Designing a minibinder against SirA

The target was the sporulation inhibitor of replication protein SirA from Heyndrickxia, or possibly one domain of it: MRSYSIYLIKEEFAQYYYGRERMFFNLFHQYAHVSGSLKNVLSRQIHYITKPIPLLSVHHVLQPLFSDTSNMTKTGACQLLSKKEGQVLEVTIEERMLQLNVYGSYDTETAVFEILRNFKGDLLAIDYDHKRFGWIKPVKERKFV

The starting design was a minibinder of 82 residues: PDRFEALVQRLRPEVRSLASQMKRRKVARLFLSEFDSAAAKLRAAEGDEEAREEYADQLELVHFLATLWVMKWKGEKDPDEQ

Structure prediction before any mutation:
């Protein structure tokens, strides 16, 4: 199974930290592994640099990939599921994060990333297992002059 | 000094300066404590390049978090102070 966490980064921080996206990765990765006062600080910073996932907009963009699925609602989350021959695709829409879980060919998550390019916003996709991250769409670099 | 010690020496005064700008003294002490802890672990991990990279990432994260904290509250009151 391959897993991706996708965050909507505020435009000002996406532009300001362009080329330094490892800082975002480190922030989100540490939040998953710490407790106590440091976790509270990390939570505040995550809220500061991210935007809530706009559920209806993201659901609308993703819908073509899940036309044969039932929606499942968990506490505070919307879940989309698509099962096809040799493939499983699950998207969970949380308050500030999209969780993508995939079984099968890599074409499965490529289709999700391609359709998410229709969403207006700076989405950063993170693969914690392989320590990889990247923007769904190119981010415009903010230059100093 | 090696690249890890150079990183510690570059970031430590910056983290201390950022912490001095924080109104929340408990938060300032947290950043200083987390930085010094990661630096100590980095120095103790001599000979383990992978571990030293992880601690170096932690040093940069603490600096990043402190930077964001000062940026967030520089022109605004901490909600907990209201």

The site lay on helices of SirA. It combined aromatic residues (F13, Y17, F24, Y48) and other hydrophobic ones (M23, L27, L38, V41, L42, I49) with the amides N26, Q30 and Q45 and the positively charged R22 and R44. All structures and binding effects described here were computed, not measured in a laboratory. Each set of swaps was made on the working design, meaning the best one so far.

1. The first swap was F64V, in helix 3 of the binder. The starting design had no reliable pose on SirA, so the partners of F64 were unknown. Once the swap was made, the predicted interaction was weakened. The valine design also lacked a reliable pose, leaving no contacts to explain the result, and it was dropped.

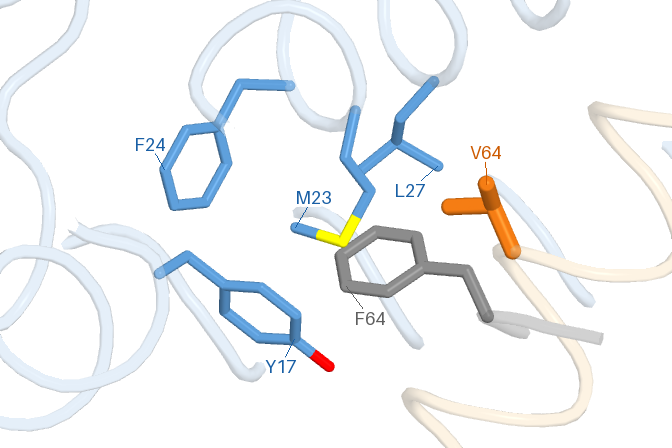
F64V with target Y17, M23, F24 and L27; in close-ups the old side chain is gray, the new one orange and target residues blue. Each close-up shows one of several predicted models, with close polar atoms joined by dashes; the text counts only contacts that most of the models share.

2. This design combined L30I in helix 2 with F64V and L68N in helix 3, again without known contacts for the old residues. Had the binder taken on these swaps, the expected result would have been a loss of binding. Its placement remained uncertain, no single swap could be blamed, and none was kept.

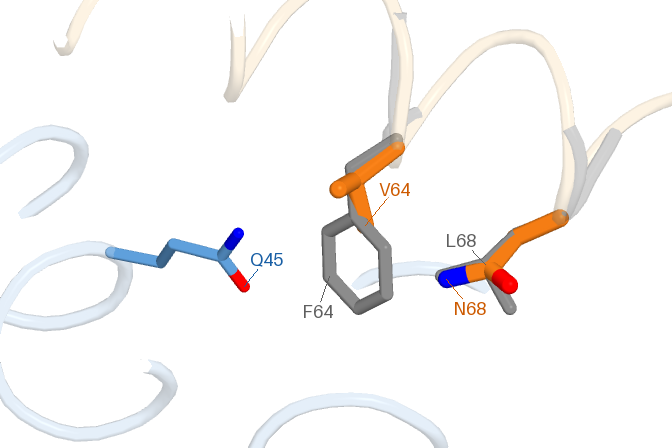
L68N and F64V with target Q45, the old binder laid onto the new pose.

3. D78Y replaced a loop aspartate, whose partners were likewise unknown, with an aromatic residue. Relative to the working design, it was predicted to be roughly neutral for binding. The binder still had no dependable pose, and the starting sequence stayed in use.

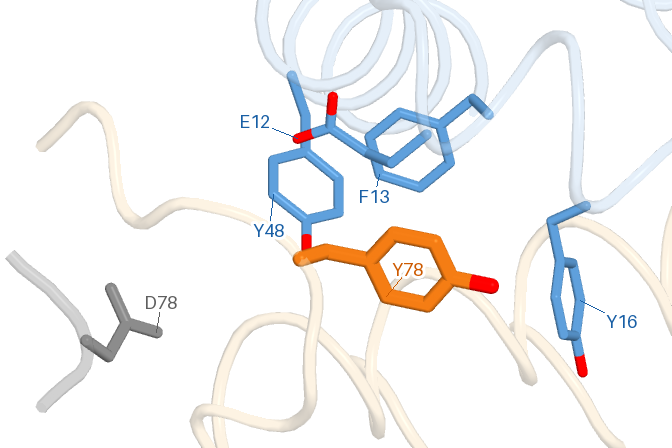
D78Y with target E12, F13, Y16 and Y48, the old binder laid onto the new pose.

4. R24S exchanged a long, positively charged loop residue, with no assignable contacts, for a small polar one. Following the swap, the complex showed greatly improved predicted binding. The binder now took a defined pose, although S24 made no lasting contact with SirA. The benefit was probably indirect: removing the arginine may have eased repulsion from target R44 or let the loop settle differently. This became the working design.

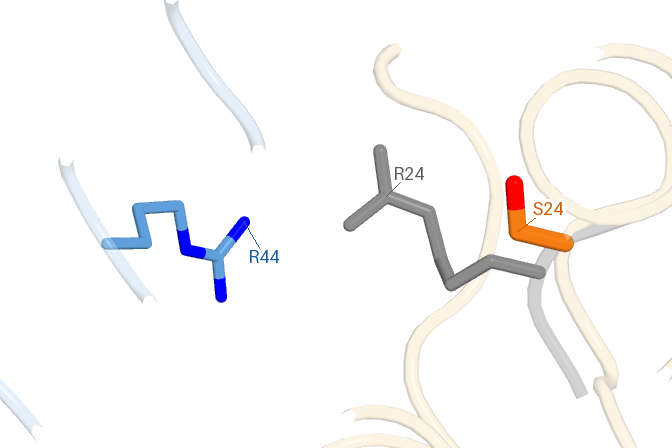
R24S in a binder loop, shown with target R44.

5. L65Q changed a helix 3 leucine that rested against target L42 and Q45 and hydrogen-bonded to Q45 through its backbone. With the swap made, the modelled interaction was greatly strengthened. The glutamine lay against target L27 and Q45, kept the backbone bond and added a side-chain hydrogen bond to Q45. An amide may have suited this partly polar spot because it could both pack and bond. Binder L30 lost its contact with target S37, and binder Q58 its bond to target Q30, but the swap was carried forward.

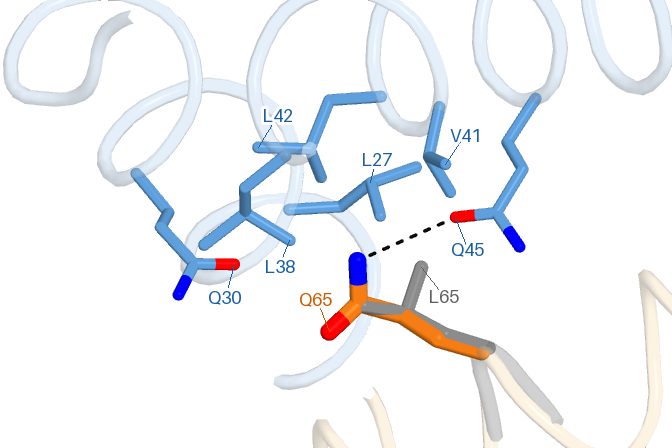
L65Q with target L27, Q30, L38, V41, L42 and Q45.

6. L61R, F64L and E76Y came together. Binder L61 had touched target N26, L27 and Q30, binder F64 had sat against target Y17, M23 and F24, and binder E76 had formed a salt bridge with target R44. Adopting these swaps would have brought a large loss of predicted binding. The binder could no longer be placed reliably. An added charge, a missing ring and a broken ion pair were all plausible causes, and the whole set was discarded.

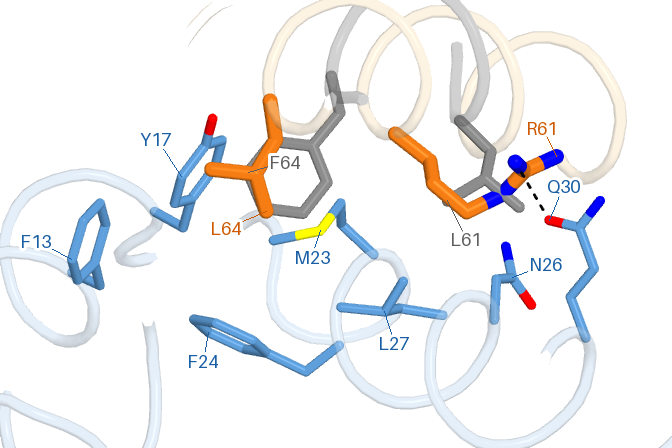
F64L and L61R with target F13, Y17, M23, F24, N26, L27 and Q30.

7. The next design carried E34R, A39V and L61Q. Binder E34 had only grazed target Q30 and L38, binder A39 had no regular partner, and binder L61 lay against target N26, L27 and Q30. Compared with the working design, the combination was predicted to benefit binding. R34 hydrogen-bonded to target Q30 and leaned on L38, while V39 stayed out of contact. Q61 packed against target N26 and hydrogen-bonded both to it and to the backbone of target M23. Bonds also appeared from binder D57 to target N26 and from binder Q65 to target Q30, while Q65 lost its side-chain bond to target Q45 and binder F31 loosened from target V41. Better pairing with SirA's polar groups probably helped, though no swap could be credited alone. All three entered the working design.

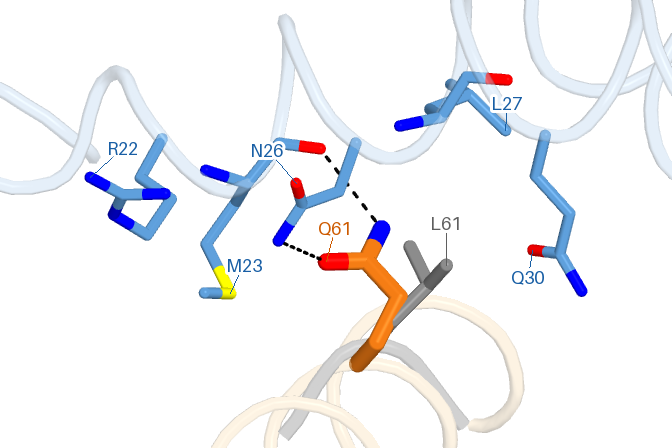
L61Q with target R22, M23, N26, L27 and Q30.

8. L30Y enlarged a helix 2 leucine that touched target L38. Afterward, the complex showed severely impaired binding in the prediction. The tyrosine still reached L38 and binder Q61 gained packing with target M23, but binder R34 lost its contact with L38. The ring may have crowded the arginine, although these modest shifts did not fully explain so large a drop. Leucine was retained.

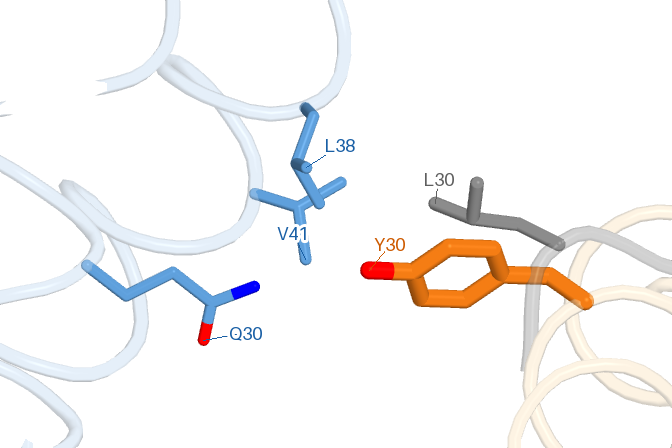
L30Y with target Q30, L38 and V41.

9. E76R reversed the charge of the loop glutamate paired with target R44. Once it was made, the computed interaction was undermined. The salt bridge was gone, and the arginine merely brushed target Y48. Binder M71 came away from target F13, and binder W73 from target R44 and Q45, although binder F31 regained its packing with target V41. Like charges probably pushed this end of the binder away, so E76 stayed.

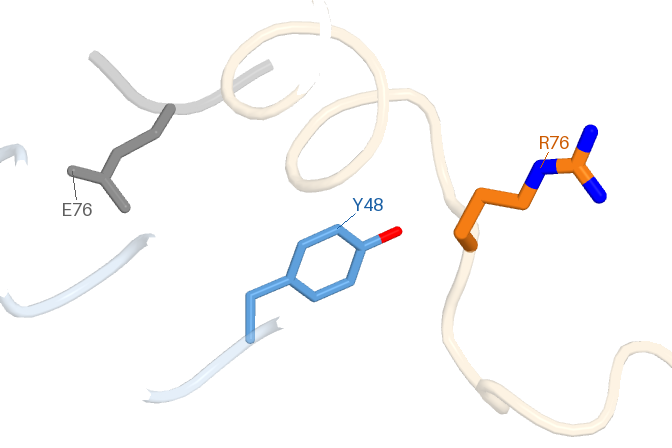
E76R with target Y48, the old binder laid onto the new pose.

10. F31V shrank a helix 2 phenylalanine that had only light contact with target V41 and Q45. Had the binder taken it on, a large loss of binding would have been expected. The valine made no consistent contact with SirA, and binder R34 slipped off target L38. The ring may have supported the binder's own helices, a job for which small, β-branched valine was less suited. The swap was rejected.

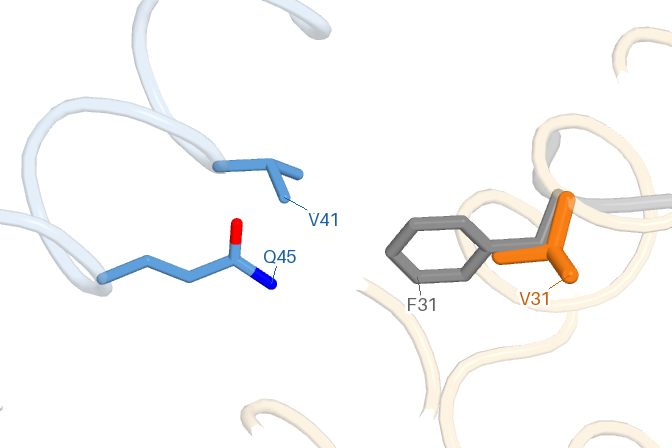
F31V with target V41 and Q45.

11. F64L was now tried alone, at a position where phenylalanine nestled against target Y17, M23, F24 and L27. Relative to the working design, it was predicted to be detrimental to binding. Leucine reached only Y17 and M23, and the neighbouring binder Q65 stopped packing against target L27 and Q45. Being hydrophobic was apparently not enough without the breadth of the ring, and F64 remained.

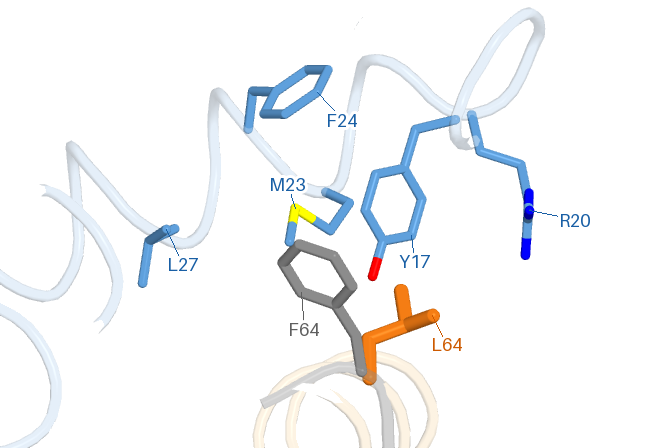
F64L with target Y17, R20, M23, F24 and L27.

12. F64Y added a hydroxyl to the same ring in the same patch. Following this swap, the modelled complex showed impaired binding. Tyrosine kept the contacts with target Y17, M23, F24 and L27, so these did not explain the decline. Burying a hydroxyl without a hydrogen-bond partner may have been costly. The working design was unchanged.

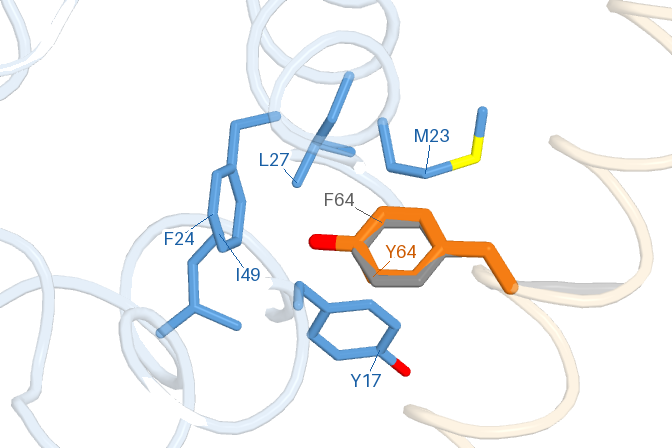
F64Y with target Y17, M23, F24, L27 and I49.

13. F64P put proline in place of that phenylalanine, again facing target Y17, M23, F24 and L27. With proline installed, the predicted interaction was badly weakened, and no trustworthy pose remained. Proline lacks the backbone NH that a helix needs for hydrogen bonding, so it probably distorted helix 3 as well as removing the aromatic surface. It was not kept.

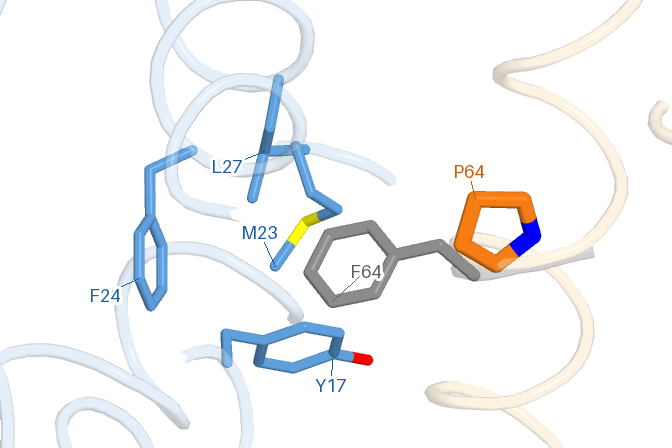
F64P with target Y17, M23, F24 and L27.

14. R34M, L68K and K72E were combined. Binder R34 had engaged target Q30 and L38, binder L68 had fitted against target F13, Q45 and I49, and binder K72 had lain along target Y48. Accepting the set would have meant a steep loss of computed binding. The pose became uncertain. Placing a charged lysine against hydrophobic F13 and I49 was a plausible cause, but the other swaps could have mattered as much. All were set aside.

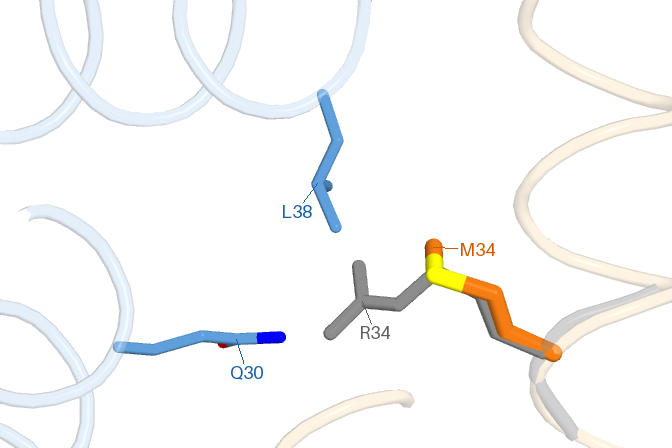
R34M with target Q30 and L38, the variant laid onto the earlier design's pose.

15. T67F replaced a helix 3 threonine that just skimmed target Y17. Against the working design, it was predicted to be highly detrimental to binding. The binder had no well-defined placement from which to read new contacts. There may have been too little room for a ring at this position, and threonine was retained.

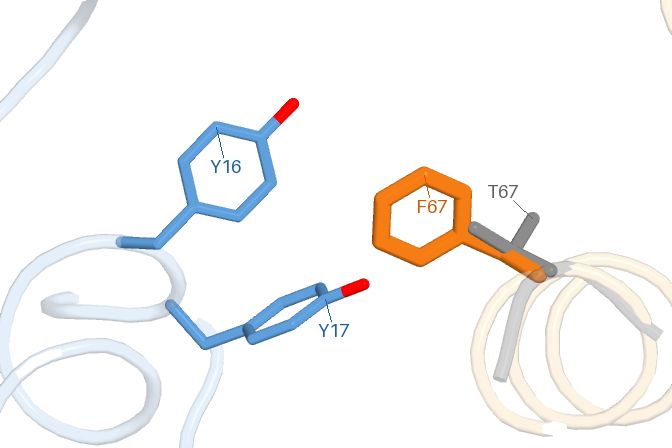
T67F with target Y16 and Y17.

16. A38I enlarged an alanine in binder helix 2 that had no persistent contact with SirA. After the swap, the complex showed essentially unchanged predicted binding. Isoleucine also stayed off the target, which probably explained the tolerance. Binder R34 lost its hydrogen bond to target Q30, suggesting that this bond alone was not decisive. The working design kept its alanine.

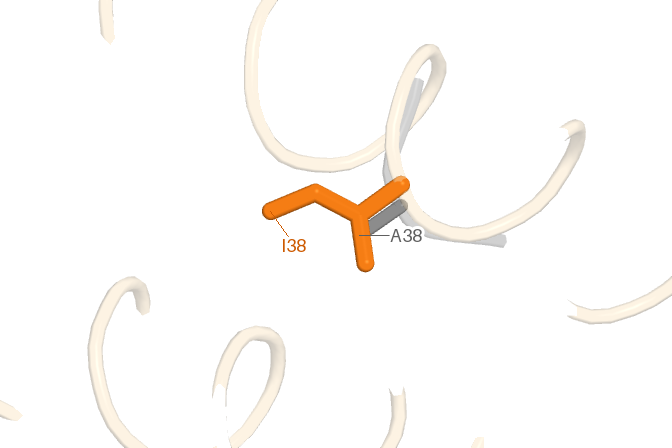
A38I in the binder, with no target residue close enough to be drawn.

17. L68H changed the leucine seated against target F13, Q45 and I49. Once it was made, the modelled interaction was sharply undermined. Histidine touched target F13, Y17 and Y48 and hydrogen-bonded to Y17, but it left Q45 and I49, while binder M71 lost contact with target F13. The new bond apparently could not make up for a well-fitted nonpolar side chain, so L68 stayed.

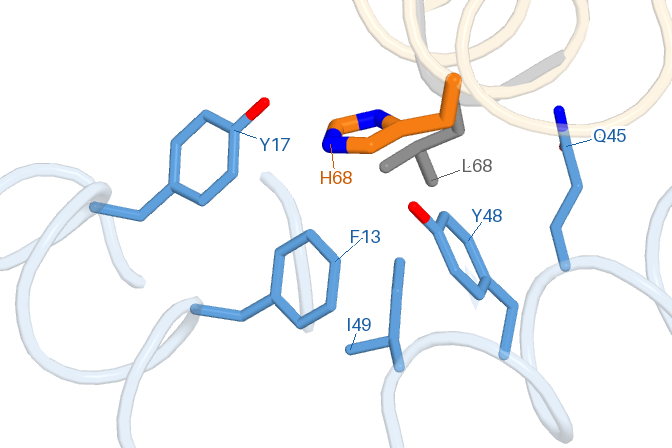
L68H with target F13, Y17, Q45, Y48 and I49.

18. P1M and K74G altered binder loops, and E14D altered helix 1. None of the old residues had a steady partner on SirA. Had the binder taken on these swaps, little change in binding would have been expected. The replacements also made no lasting target contacts, which probably accounted for the result, and they were not carried forward.

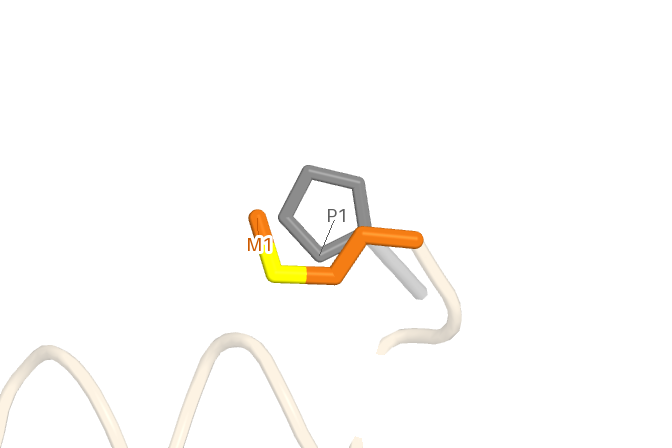
P1M in the binder, with no target residue near enough to be shown.

The best overall was design 7, which carried R24S, E34R, A39V, L61Q and L65Q and was predicted to bind far better than the start. Its sequence was: PDRFEALVQRLRPEVRSLASQMKSRKVARLFLSRFDSAVAKLRAAEGDEEAREEYADQLEQVHFQATLWVMKWKGEKDPDEQ

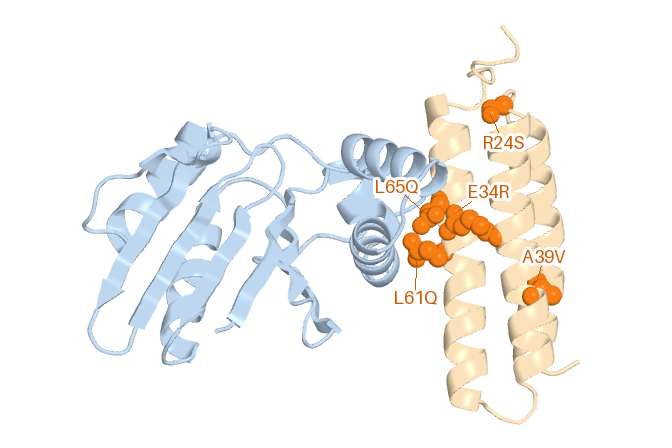
The whole final complex, with SirA pale blue, the binder pale orange and the side chains that differ from the start as orange spheres.

The predictions favored a binder that met SirA mainly through helix 3, with closely fitted nonpolar side chains at positions 64 and 68. Phenylalanine at 64 covered target Y17, M23, F24 and L27 and outperformed leucine, tyrosine and proline. Leucine at 68 suited target F13, Q45 and I49 far better than histidine. Binder W69, M71, K72 and W73 extended this surface over target F13, V41, R44, Q45 and Y48, though none was tested alone.

Beside these anchors, the predictions favored polar partners for SirA's polar groups: glutamine at 65 near target Q30 and Q45, and glutamate at 76 opposite target R44. Glutamine at 61, facing target N26 alongside binder D57, and arginine at 34, facing target Q30 and L38, were supported only as part of a group with A39V. Serine was strongly preferred to arginine at binder position 24, despite making no steady contact.

The changes to avoid, according to the predictions, were a positive charge at 76, proline within helix 3, a bulky ring at binder position 30 or 67, and shrinking binder F31 to valine. A residue that hardly touched SirA was not necessarily free to change.